# Substitutions in a nanobody against pyrimidine/purine nucleoside phosphorylase

## The starting design

The starting design was a nanobody (VHH) that sat across several strands and adjoining loops of its target, pyrimidine/purine nucleoside phosphorylase. All structures and outcomes described here were computed from a structural model, so they are plausible predictions that no experiment has checked.

Target sequence: MLAHKTYFEGKVQSVGFERNGRRATVGVVDAGEFHFGTEAAERMTVVSGELWAKLPGESAWRAFPAGTTFEVPAKSGFDVKASVPAAYLCEFL

Starting nanobody sequence: EVQLVESGGGVVQPGGSLRLSCAASGFTFSNYVMSWVRQAPGKGPEWVSAILPSSLTGYYADSVKGRFTISRDNSKNTLYLQMNSLRPEDTALYYCAKDYGPHRPPGFEISSQGTLVTVSS

Modelled complex:
């Protein structure tokens, strides 16, 4: 069953699913700044638009346009921002 | 062990103010979104507000926007909620929560006692 969730006044929305025993979500981030916490390590792939992320241990924002991927360690988190809506795939590792 | 202890609730007249506190321990407070959730008698939980760990940007439910202000002090591992212009419908048990945002682990929920806010004439 697909699981729809909303966060941050509806500015982040996602649909969770499982395939081949692996959990994943596809989500959209509206314009704004947000924070995603991690329990499992995650691989984030930007599908449409552009996300900026401040990754653990980094002091600067990095741009991730559509087609790029970044990973985040377990038990950590990252800041994210977008100037226009952007879509992502998150895979839980 | 994650521990969250709420305080600052009480009985107040409509239009009054209260400031809630939440003392946190057992995790790296400054790495997480923190949220306030409330549960009115006979109702399910309602998300009230969340605050980002670094930028300290706050987000609010429509029902409280303009009246409540979320804040945090990362050096003291403490979350706050300033509640102004209180209304009878704000009567509820208020809980703080460690918030993973969109990637909350399955089956995850930290229980606490909460702090009771009663708004009545």
């Amino acid at each position: 069953m697909l699981a729809h969730k909303t966060y941050f006044e509806g500015k982040v929305q996602s649909v969770g699913f499982e395939r081949n025993g692996r959990r994943a979500t596809v989500g959209v981030v509206d314009a704004g700044e947000f924070h995603f916490g991690t329990e499992a390590a995650e691989r984030m792939t930007v599908v449409s638009g552009e996300l900026w992320a401040k990754l653990p241990g980094e002091s600067a924002w990095r741009a991730f346009p559509a087609g790029t991927t970044f990973e985040v360690p377990a038990k950590s988190g990252f800041d994210v921002k977008a100037s226009v809506p952007a879509a992502y795939l998150c895979e839980f590792l | 062990e994650v521990q969250l202890v709420e305080s600052g609730g009480g009985v107040v007249q409509p239009g009054g103010s209260l400031r809630l506190s939440c003392a946190a321990s057992g995790f790296t407070f400054s790495n997480y979104v923190m949220s306030w959730v409330r549960q009115a008698p006979g109702k399910g939980p309602e998300w009230v507000s969340a605050i980002l760990p670094s930028s300290l940007t706050g987000y609010y439910a429509d029902s409280v926007k303009g009246r409540f202000t979320i804040s945090r002090d990362n050096s003291k591992n403490t979350l706050y909620l300033q509640m102004n212009s209180l209304r009878p419908e704000d009567t509820a048990l208020y809980y703080c929560a460690k918030d993973y945002g969109p990637h909350r682990p399955p089956g995850f929920e930290i229980s606490s006692q909460g702090t009771l806010v009663t708004v009545s004439s």

Residues are numbered sequentially along each chain, without an antibody numbering scheme.

In the nanobody's first binding loop, CDR1, N31 made a backbone hydrogen bond to target H35, and V33 rested against target F8 and H35. In and just beyond CDR2, binder L52, P53 and Y59 together covered target F8, E9, K11, E33, F34 and H35. Binder Y60 and K65 held target E9 through a backbone hydrogen bond and a salt bridge, respectively.

In CDR3, Y100 paired backbone to backbone with target G37, and P102 lay among target Y7, F8, V12 and F36. Binder H103 reached target F36, E42, C90 and F92, while binder P105 and P106 touched target E39 and R23, respectively.

Each variant was made from, and compared with, the best design up to that point, called the parent sequence.

## Variant 1: N31G

N31G, in CDR1, left predicted affinity about the same. Glycine made the same backbone hydrogen bond to target H35 as asparagine had, which suggested that the amide side chain contributed little. The parent sequence was kept.

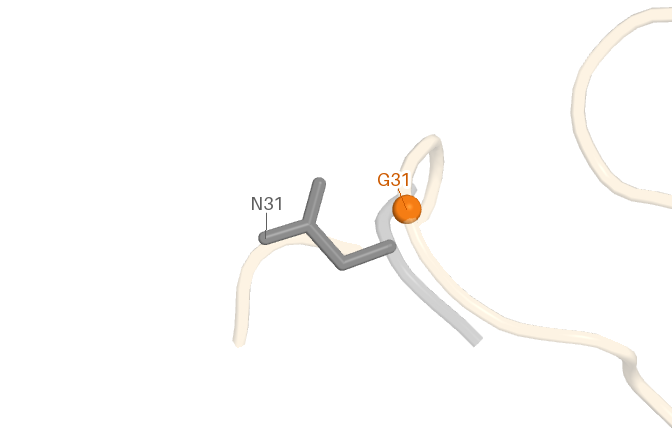
N31G is shown with no target residue near enough to draw; in the close-ups, old side chains are gray, new ones orange and target residues blue. Only one of the repeated predictions is pictured each time, with dashes for its possible hydrogen bonds; the description keeps to bonds found in a majority of the models.

## Variant 2: N31G+Y59F+P105E

With N31G+Y59F+P105E, predicted affinity increased. Binder position 105 traded proline's contact with target E39 for a salt bridge between glutamate and target K5. Binder F59 kept its ring against target F8, E9 and F34, but lost the contact with K11 and, lacking a hydroxyl, the hydrogen bond to the E33 backbone. Binder G31 only grazed target H35, and binder Y100 no longer leaned on target E39.

The new charge pair was a plausible source of the gain, though no single substitution could be credited. All three were carried into the new parent sequence.

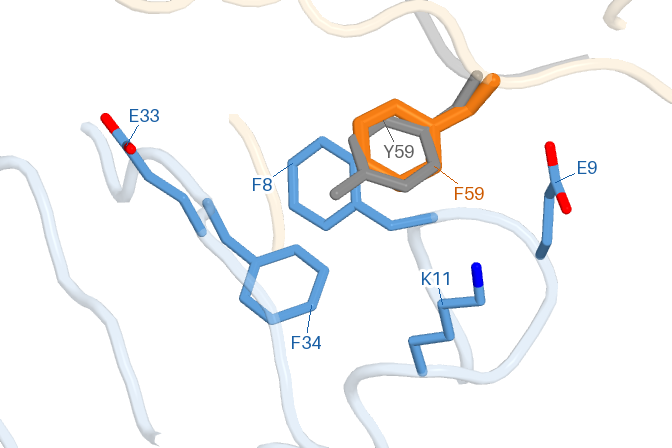
Y59F is shown with target F8, E9, K11, E33 and F34.

## Variant 3: H103V

The CDR3 substitution H103V ranked level with the parent sequence. Histidine had touched target F36, E42, Y88, C90 and F92, hydrogen bonding to E42 and Y88. Valine gave up those bonds but lay against target F36, G37, E42 and F92. In this background, nonpolar contact with the two phenylalanines apparently sufficed. H103 stayed.

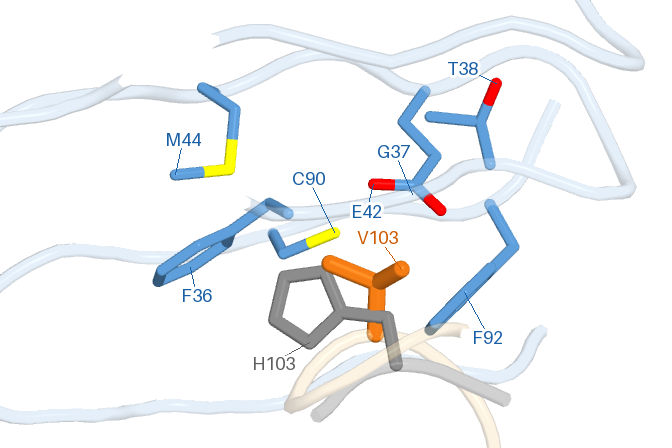
H103V is shown among target residues including F36, E42, C90 and F92.

## Variant 4: E105Q

Predicted affinity was essentially unchanged by E105Q. The salt bridge with target K5 gave way to a hydrogen bond and close contact with the same lysine. A neutral polar partner therefore seemed to serve K5 about as well as a charged one. The parent sequence retained E105.

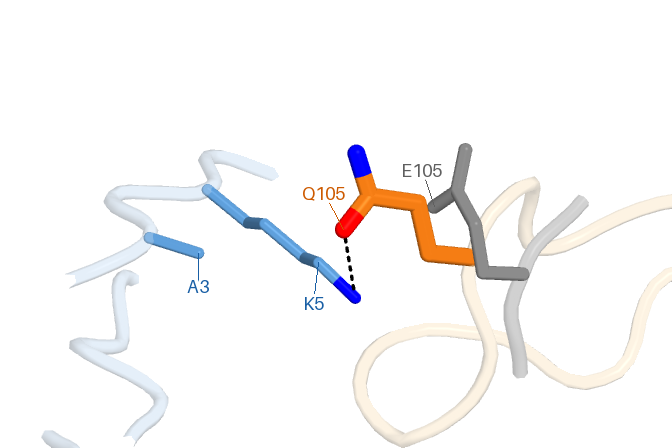
E105Q is shown beside target A3 and K5.

## Variant 5: R104Y

R104Y, in CDR3, ranked better. Arginine had formed a salt bridge with target E39. Tyrosine remained against E39 and hydrogen bonded to the target backbone at E39 and A40, as well as to target E42. Nearby, binder Y100 settled against target G37, T38 and E39, while binder H103 lost its contacts with E42.

An acidic patch might seem to call for arginine, but exposed salt bridges compete with water and often add little. The more rigid tyrosine probably fitted this target loop more precisely. R104Y joined the parent sequence.

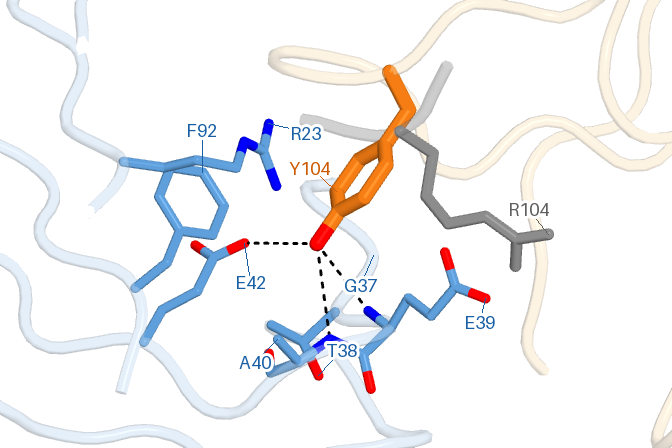
R104Y is shown with target residues including T38, E39, A40 and E42.

## Variant 6: F59Y+H103N+G107S

Combining F59Y+H103N+G107S made no clear difference to predicted affinity. Binder Y59 recovered its contact with target K11 and its bond to the E33 backbone. In the current parent sequence, H103 hydrogen bonded to target T25 and Y88 and made backbone hydrogen bonds to target Y7 and R23. Asparagine occupied the same pocket but kept only the bond to Y88. Binder S107 reached target Y7, where glycine had made no lasting contact, and binder Y104 added contact with target T38.

Gains and losses may have cancelled, or each may have been small. None of these substitutions was kept.

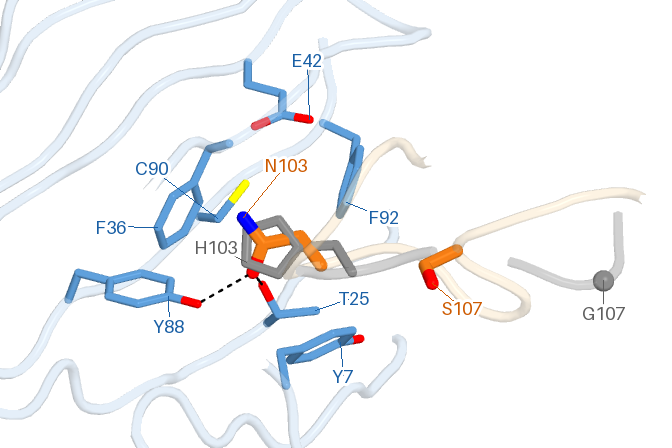
H103N and G107S are shown with target residues including Y7, T25, F36 and Y88.

## Variant 7: F59Y+H103N+E105P

For F59Y+H103N+E105P, predicted affinity was far lower. Proline still touched target K5 but could not form the salt bridge. Binder N103 hydrogen bonded to target E42 and Y88, losing histidine's links to Y7, R23 and T25, and binder Y59 added contact with target K11. New hydrogen bonds from binder Y100 to target E39 and from binder P102 to target S14 did not compensate.

Since F59Y+H103N had been tolerated alongside G107S, the loss of a polar partner for target K5 was a likely cause, although the absence of binder S107 could also have mattered. The variant was dropped.

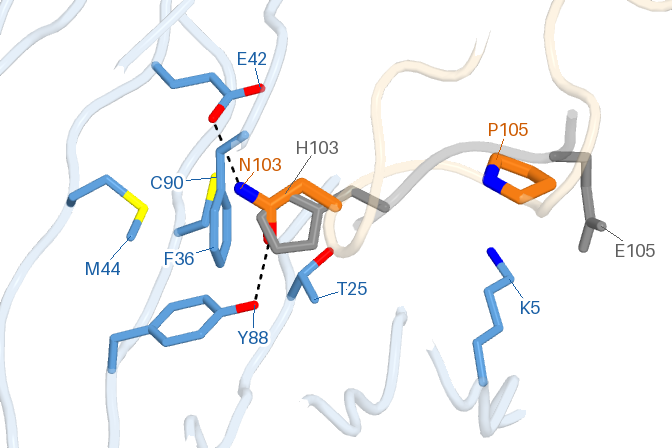
H103N and E105P are shown with target residues including K5, F36, E42 and Y88.

## Variant 8: H103L

H103L ranked worse than the parent sequence. Leucine found contacts with target F36, E42, M44, F78 and C90, but made none of histidine's hydrogen bonds. Its binder neighbor Y104 also lost its bonds to target E39, A40 and E42. Extra hydrophobic contact in this partly polar pocket apparently could not replace the hydrogen bonding of both residues, and histidine was retained.

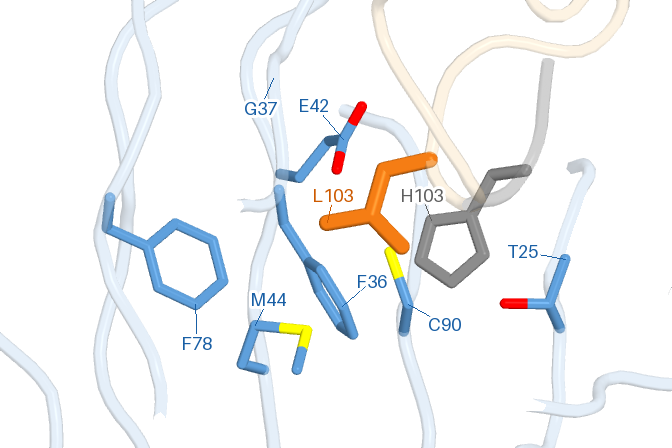
H103L is shown among target residues including F36, E42, M44 and F78.

## Variant 9: L52D

Predicted affinity decreased sharply with L52D, in CDR2. Leucine had rested against the rings of target F8 and F34, whereas the aspartate variant could not be placed reliably on the target. Its contacts were therefore unknown, but stripping water from a carboxylate to set it against two phenylalanines would be expected to be costly. L52 stayed.

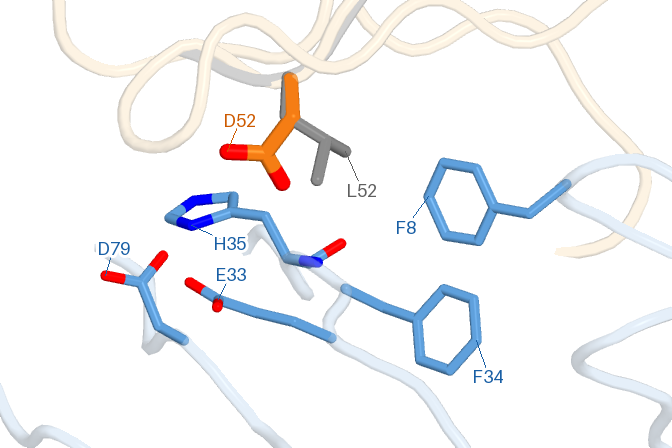
L52D is laid onto the parent's pose, with target F8, E33, F34, H35 and D79.

## Variant 10: G31Y

G31Y, in CDR1, ranked far worse and was not kept. The backbone hydrogen bond to target H35, present in this parent sequence, survived, and the ring gained no contact. The differences appeared in CDR3: Y100 lost its close fit against target G37, H103 exchanged a hydrogen bond to target T25 for one to E42, and Y104 touched target T38.

These shifts did not readily explain so large a drop. As asparagine and glycine had both been acceptable, tyrosine's bulk may have disturbed how the nanobody sat.

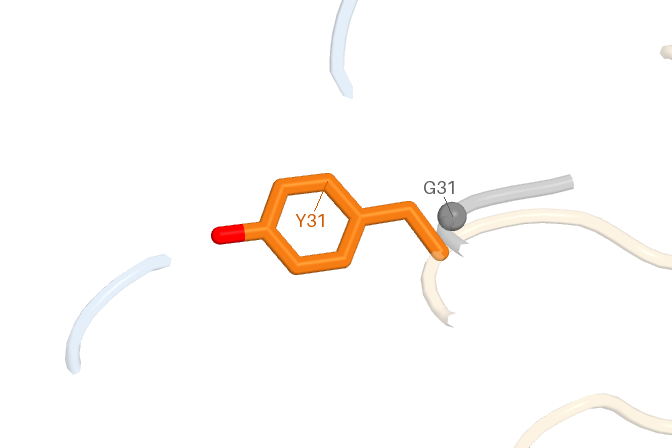
G31Y is shown with no target residue close enough to draw.

## Variant 11: V33M

With V33M, also in CDR1, predicted affinity was much lower. Valine had fitted against target F8 and H35, and the methionine variant had no dependable modelled position. Both side chains are hydrophobic, so shape was the likelier problem, with the longer methionine perhaps crowding a space suited to a short, branched residue. The parent sequence kept V33.

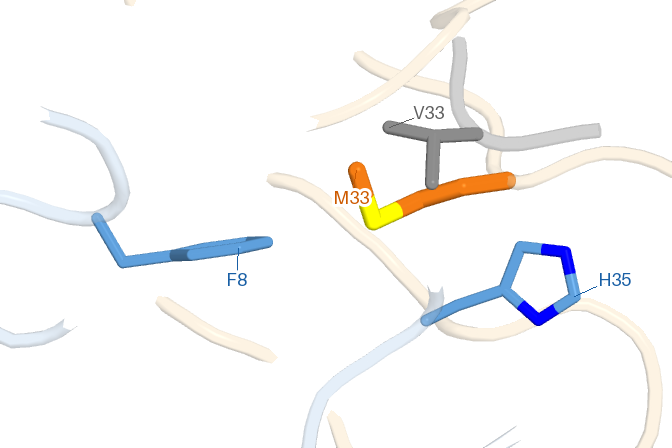
V33M is shown beside target F8 and H35.

## Variant 12: P102N

P102N brought a large decrease in predicted affinity. Proline had nestled among target Y7, F8, V12 and F36, whereas asparagine made only a backbone hydrogen bond to Y7. Binder V33 also drew away from target F8, and binder Y100 loosened against target G37 and T38. Proline probably both filled a hydrophobic hollow and stiffened CDR3 in a useful shape, and it remained in the parent sequence.

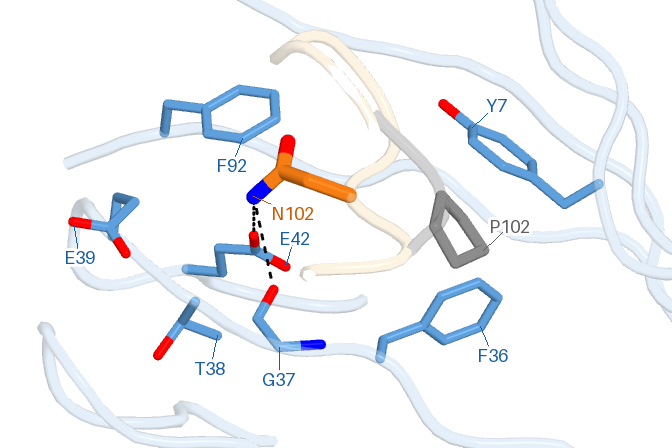
P102N is shown with target residues including Y7, F36, G37 and T38.

## Variant 13: H103V

H103V, now made in a parent sequence containing Y104, ranked worse and was set aside. Valine kept only the backbone hydrogen bond to target Y7 and lost the pocket contacts. Binder Y104 lost its bond to the target E39 backbone, while binder Y100 gained a hydrogen bond to E39 but no longer lay closely against target G37 and T38.

The same substitution had been neutral in variant 3, and the two parents differed only by R104Y. Tyrosine may have arranged the loop in a way that depended more on histidine. A substitution tolerated once can behave differently after its neighbor changes.

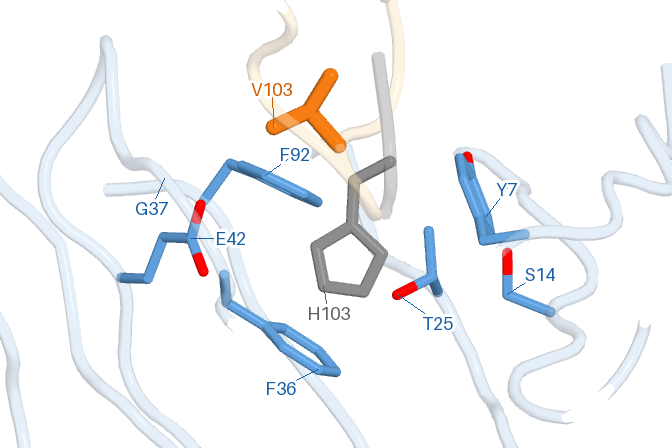
H103V is shown with target residues including Y7, T25, F36 and F92.

## Variant 14: G101Y

Predicted affinity was far lower for G101Y, in CDR3. Glycine had only brushed target Y7, yet the tyrosine variant yielded no trustworthy arrangement of the complex. Glycine can adopt backbone angles and fit spaces that other residues cannot, and either property might have mattered between binder Y100 and P102. G101 was kept.

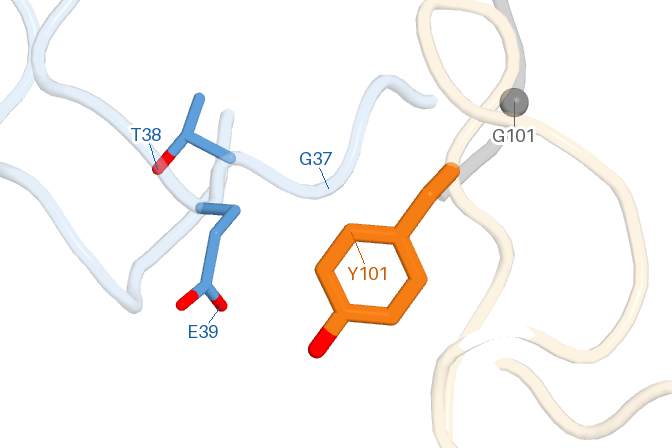
G101Y is shown beside target G37, T38 and E39.

## Variant 15: F59Y+H103N+Y104R

F59Y+H103N+Y104R ranked much worse. Arginine touched target E39 but made none of tyrosine's hydrogen bonds to E39, A40 and E42, and binder Y100 slackened against target G37 and T38. Binder N103 kept the bond to target Y88 but lost those to Y7, R23 and T25. Renewed contacts from binder Y59 and L52 to target E33 did not offset the losses.

Together with variants 5 and 6, this pointed to the removal of Y104 as a main cause, without isolating it. The parent sequence was unchanged.

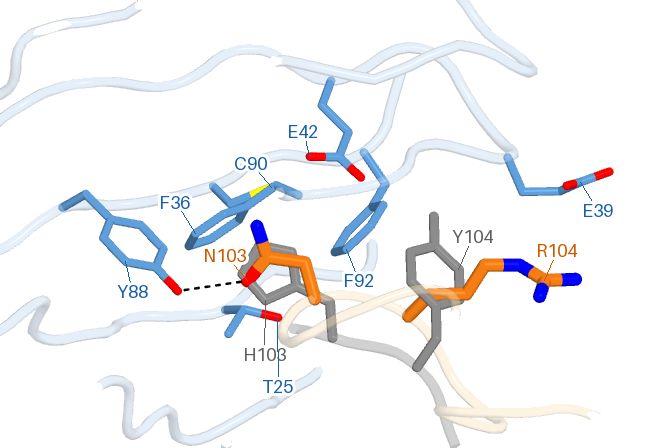
H103N and Y104R are shown with target residues including T25, E39, E42 and Y88.

## Variant 16: G101K

With G101K, predicted affinity decreased steeply. The parent's glycine had made only glancing contact with target Y7, and the lysine variant could not be positioned with any certainty. A flexible, charged side chain had now fared as poorly as an aromatic one, suggesting that the loop needed glycine's small size or backbone freedom. The substitution was dropped.

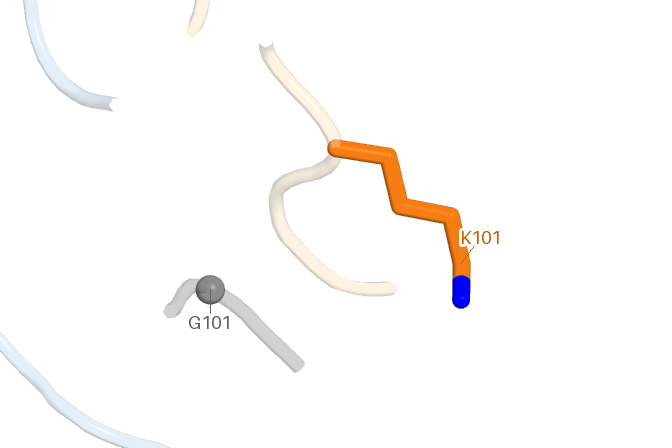
G101K is laid onto the parent's pose, with no target residue near enough to draw.

## Variant 17: F108G

Predicted affinity was higher with F108G, in CDR3. Neither phenylalanine nor glycine made a consistent contact with the target, but their neighbors changed. Binder P106 came to rest against target K5 and Y7, and binder H103 gained a hydrogen bond to target E42 as binder Y104 lost its own.

The effect was presumably indirect: removing a bulky ring or freeing the backbone may have let CDR3 settle more closely on the target. F108G was carried forward.

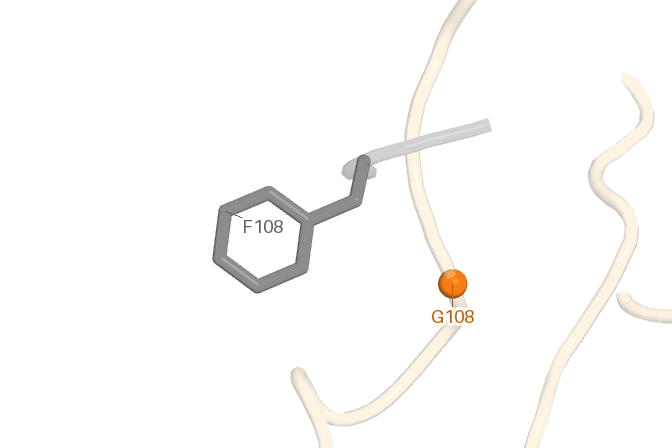
F108G is shown with the old binder laid onto the new pose and no target residue close enough to draw.

## The final design

The best design overall was variant 17, which carried N31G+Y59F+R104Y+P105E+F108G. It ranked far better than the starting design, and its interface was predicted with confidence.

Final nanobody sequence: EVQLVESGGGVVQPGGSLRLSCAASGFTFSGYVMSWVRQAPGKGPEWVSAILPSSLTGFYADSVKGRFTISRDNSKNTLYLQMNSLRPEDTALYYCAKDYGPHYEPGGEISSQGTLVTVSS

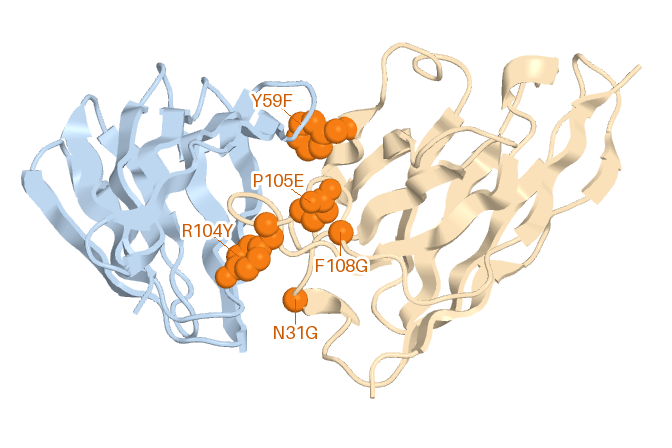
The whole final complex is shown with the target pale blue, the binder pale orange and the side chains that differ from the start as orange spheres.

## What this target wants from a binder

The predictions favored compact nonpolar side chains against the target's aromatic surface: binder V33 on target F8 and H35, L52 on target F8 and F34, and P102 among target Y7, F8, V12 and F36. Extra length at 33, a negative charge at 52 and a polar amide at 102 each lowered predicted affinity greatly. Either phenylalanine or tyrosine appeared to suit binder position 59. Binder P53, Y60, K65 and Y100 also contacted the target in the final design, but were never varied.

Elsewhere in CDR3, the predictions favored well-placed hydrogen bonding. Tyrosine at 104 suited the target's E39–A40 loop better than arginine did. With that tyrosine present, histidine at 103 was preferred to valine or leucine in the pocket lined by target T25, F36, Y88, C90 and F92, while asparagine was tolerated in only one combination. At binder position 105, glutamate and glutamine served about equally as partners for target K5, and a return to proline was part of a much poorer variant.

The predictions also favored small residues at several binder positions with little or no side-chain contact: glycine or asparagine at 31, and glycine at 101 and 108. The bulky side chains modelled at these positions all ranked worse, probably because they kept the loops from seating their contact residues well.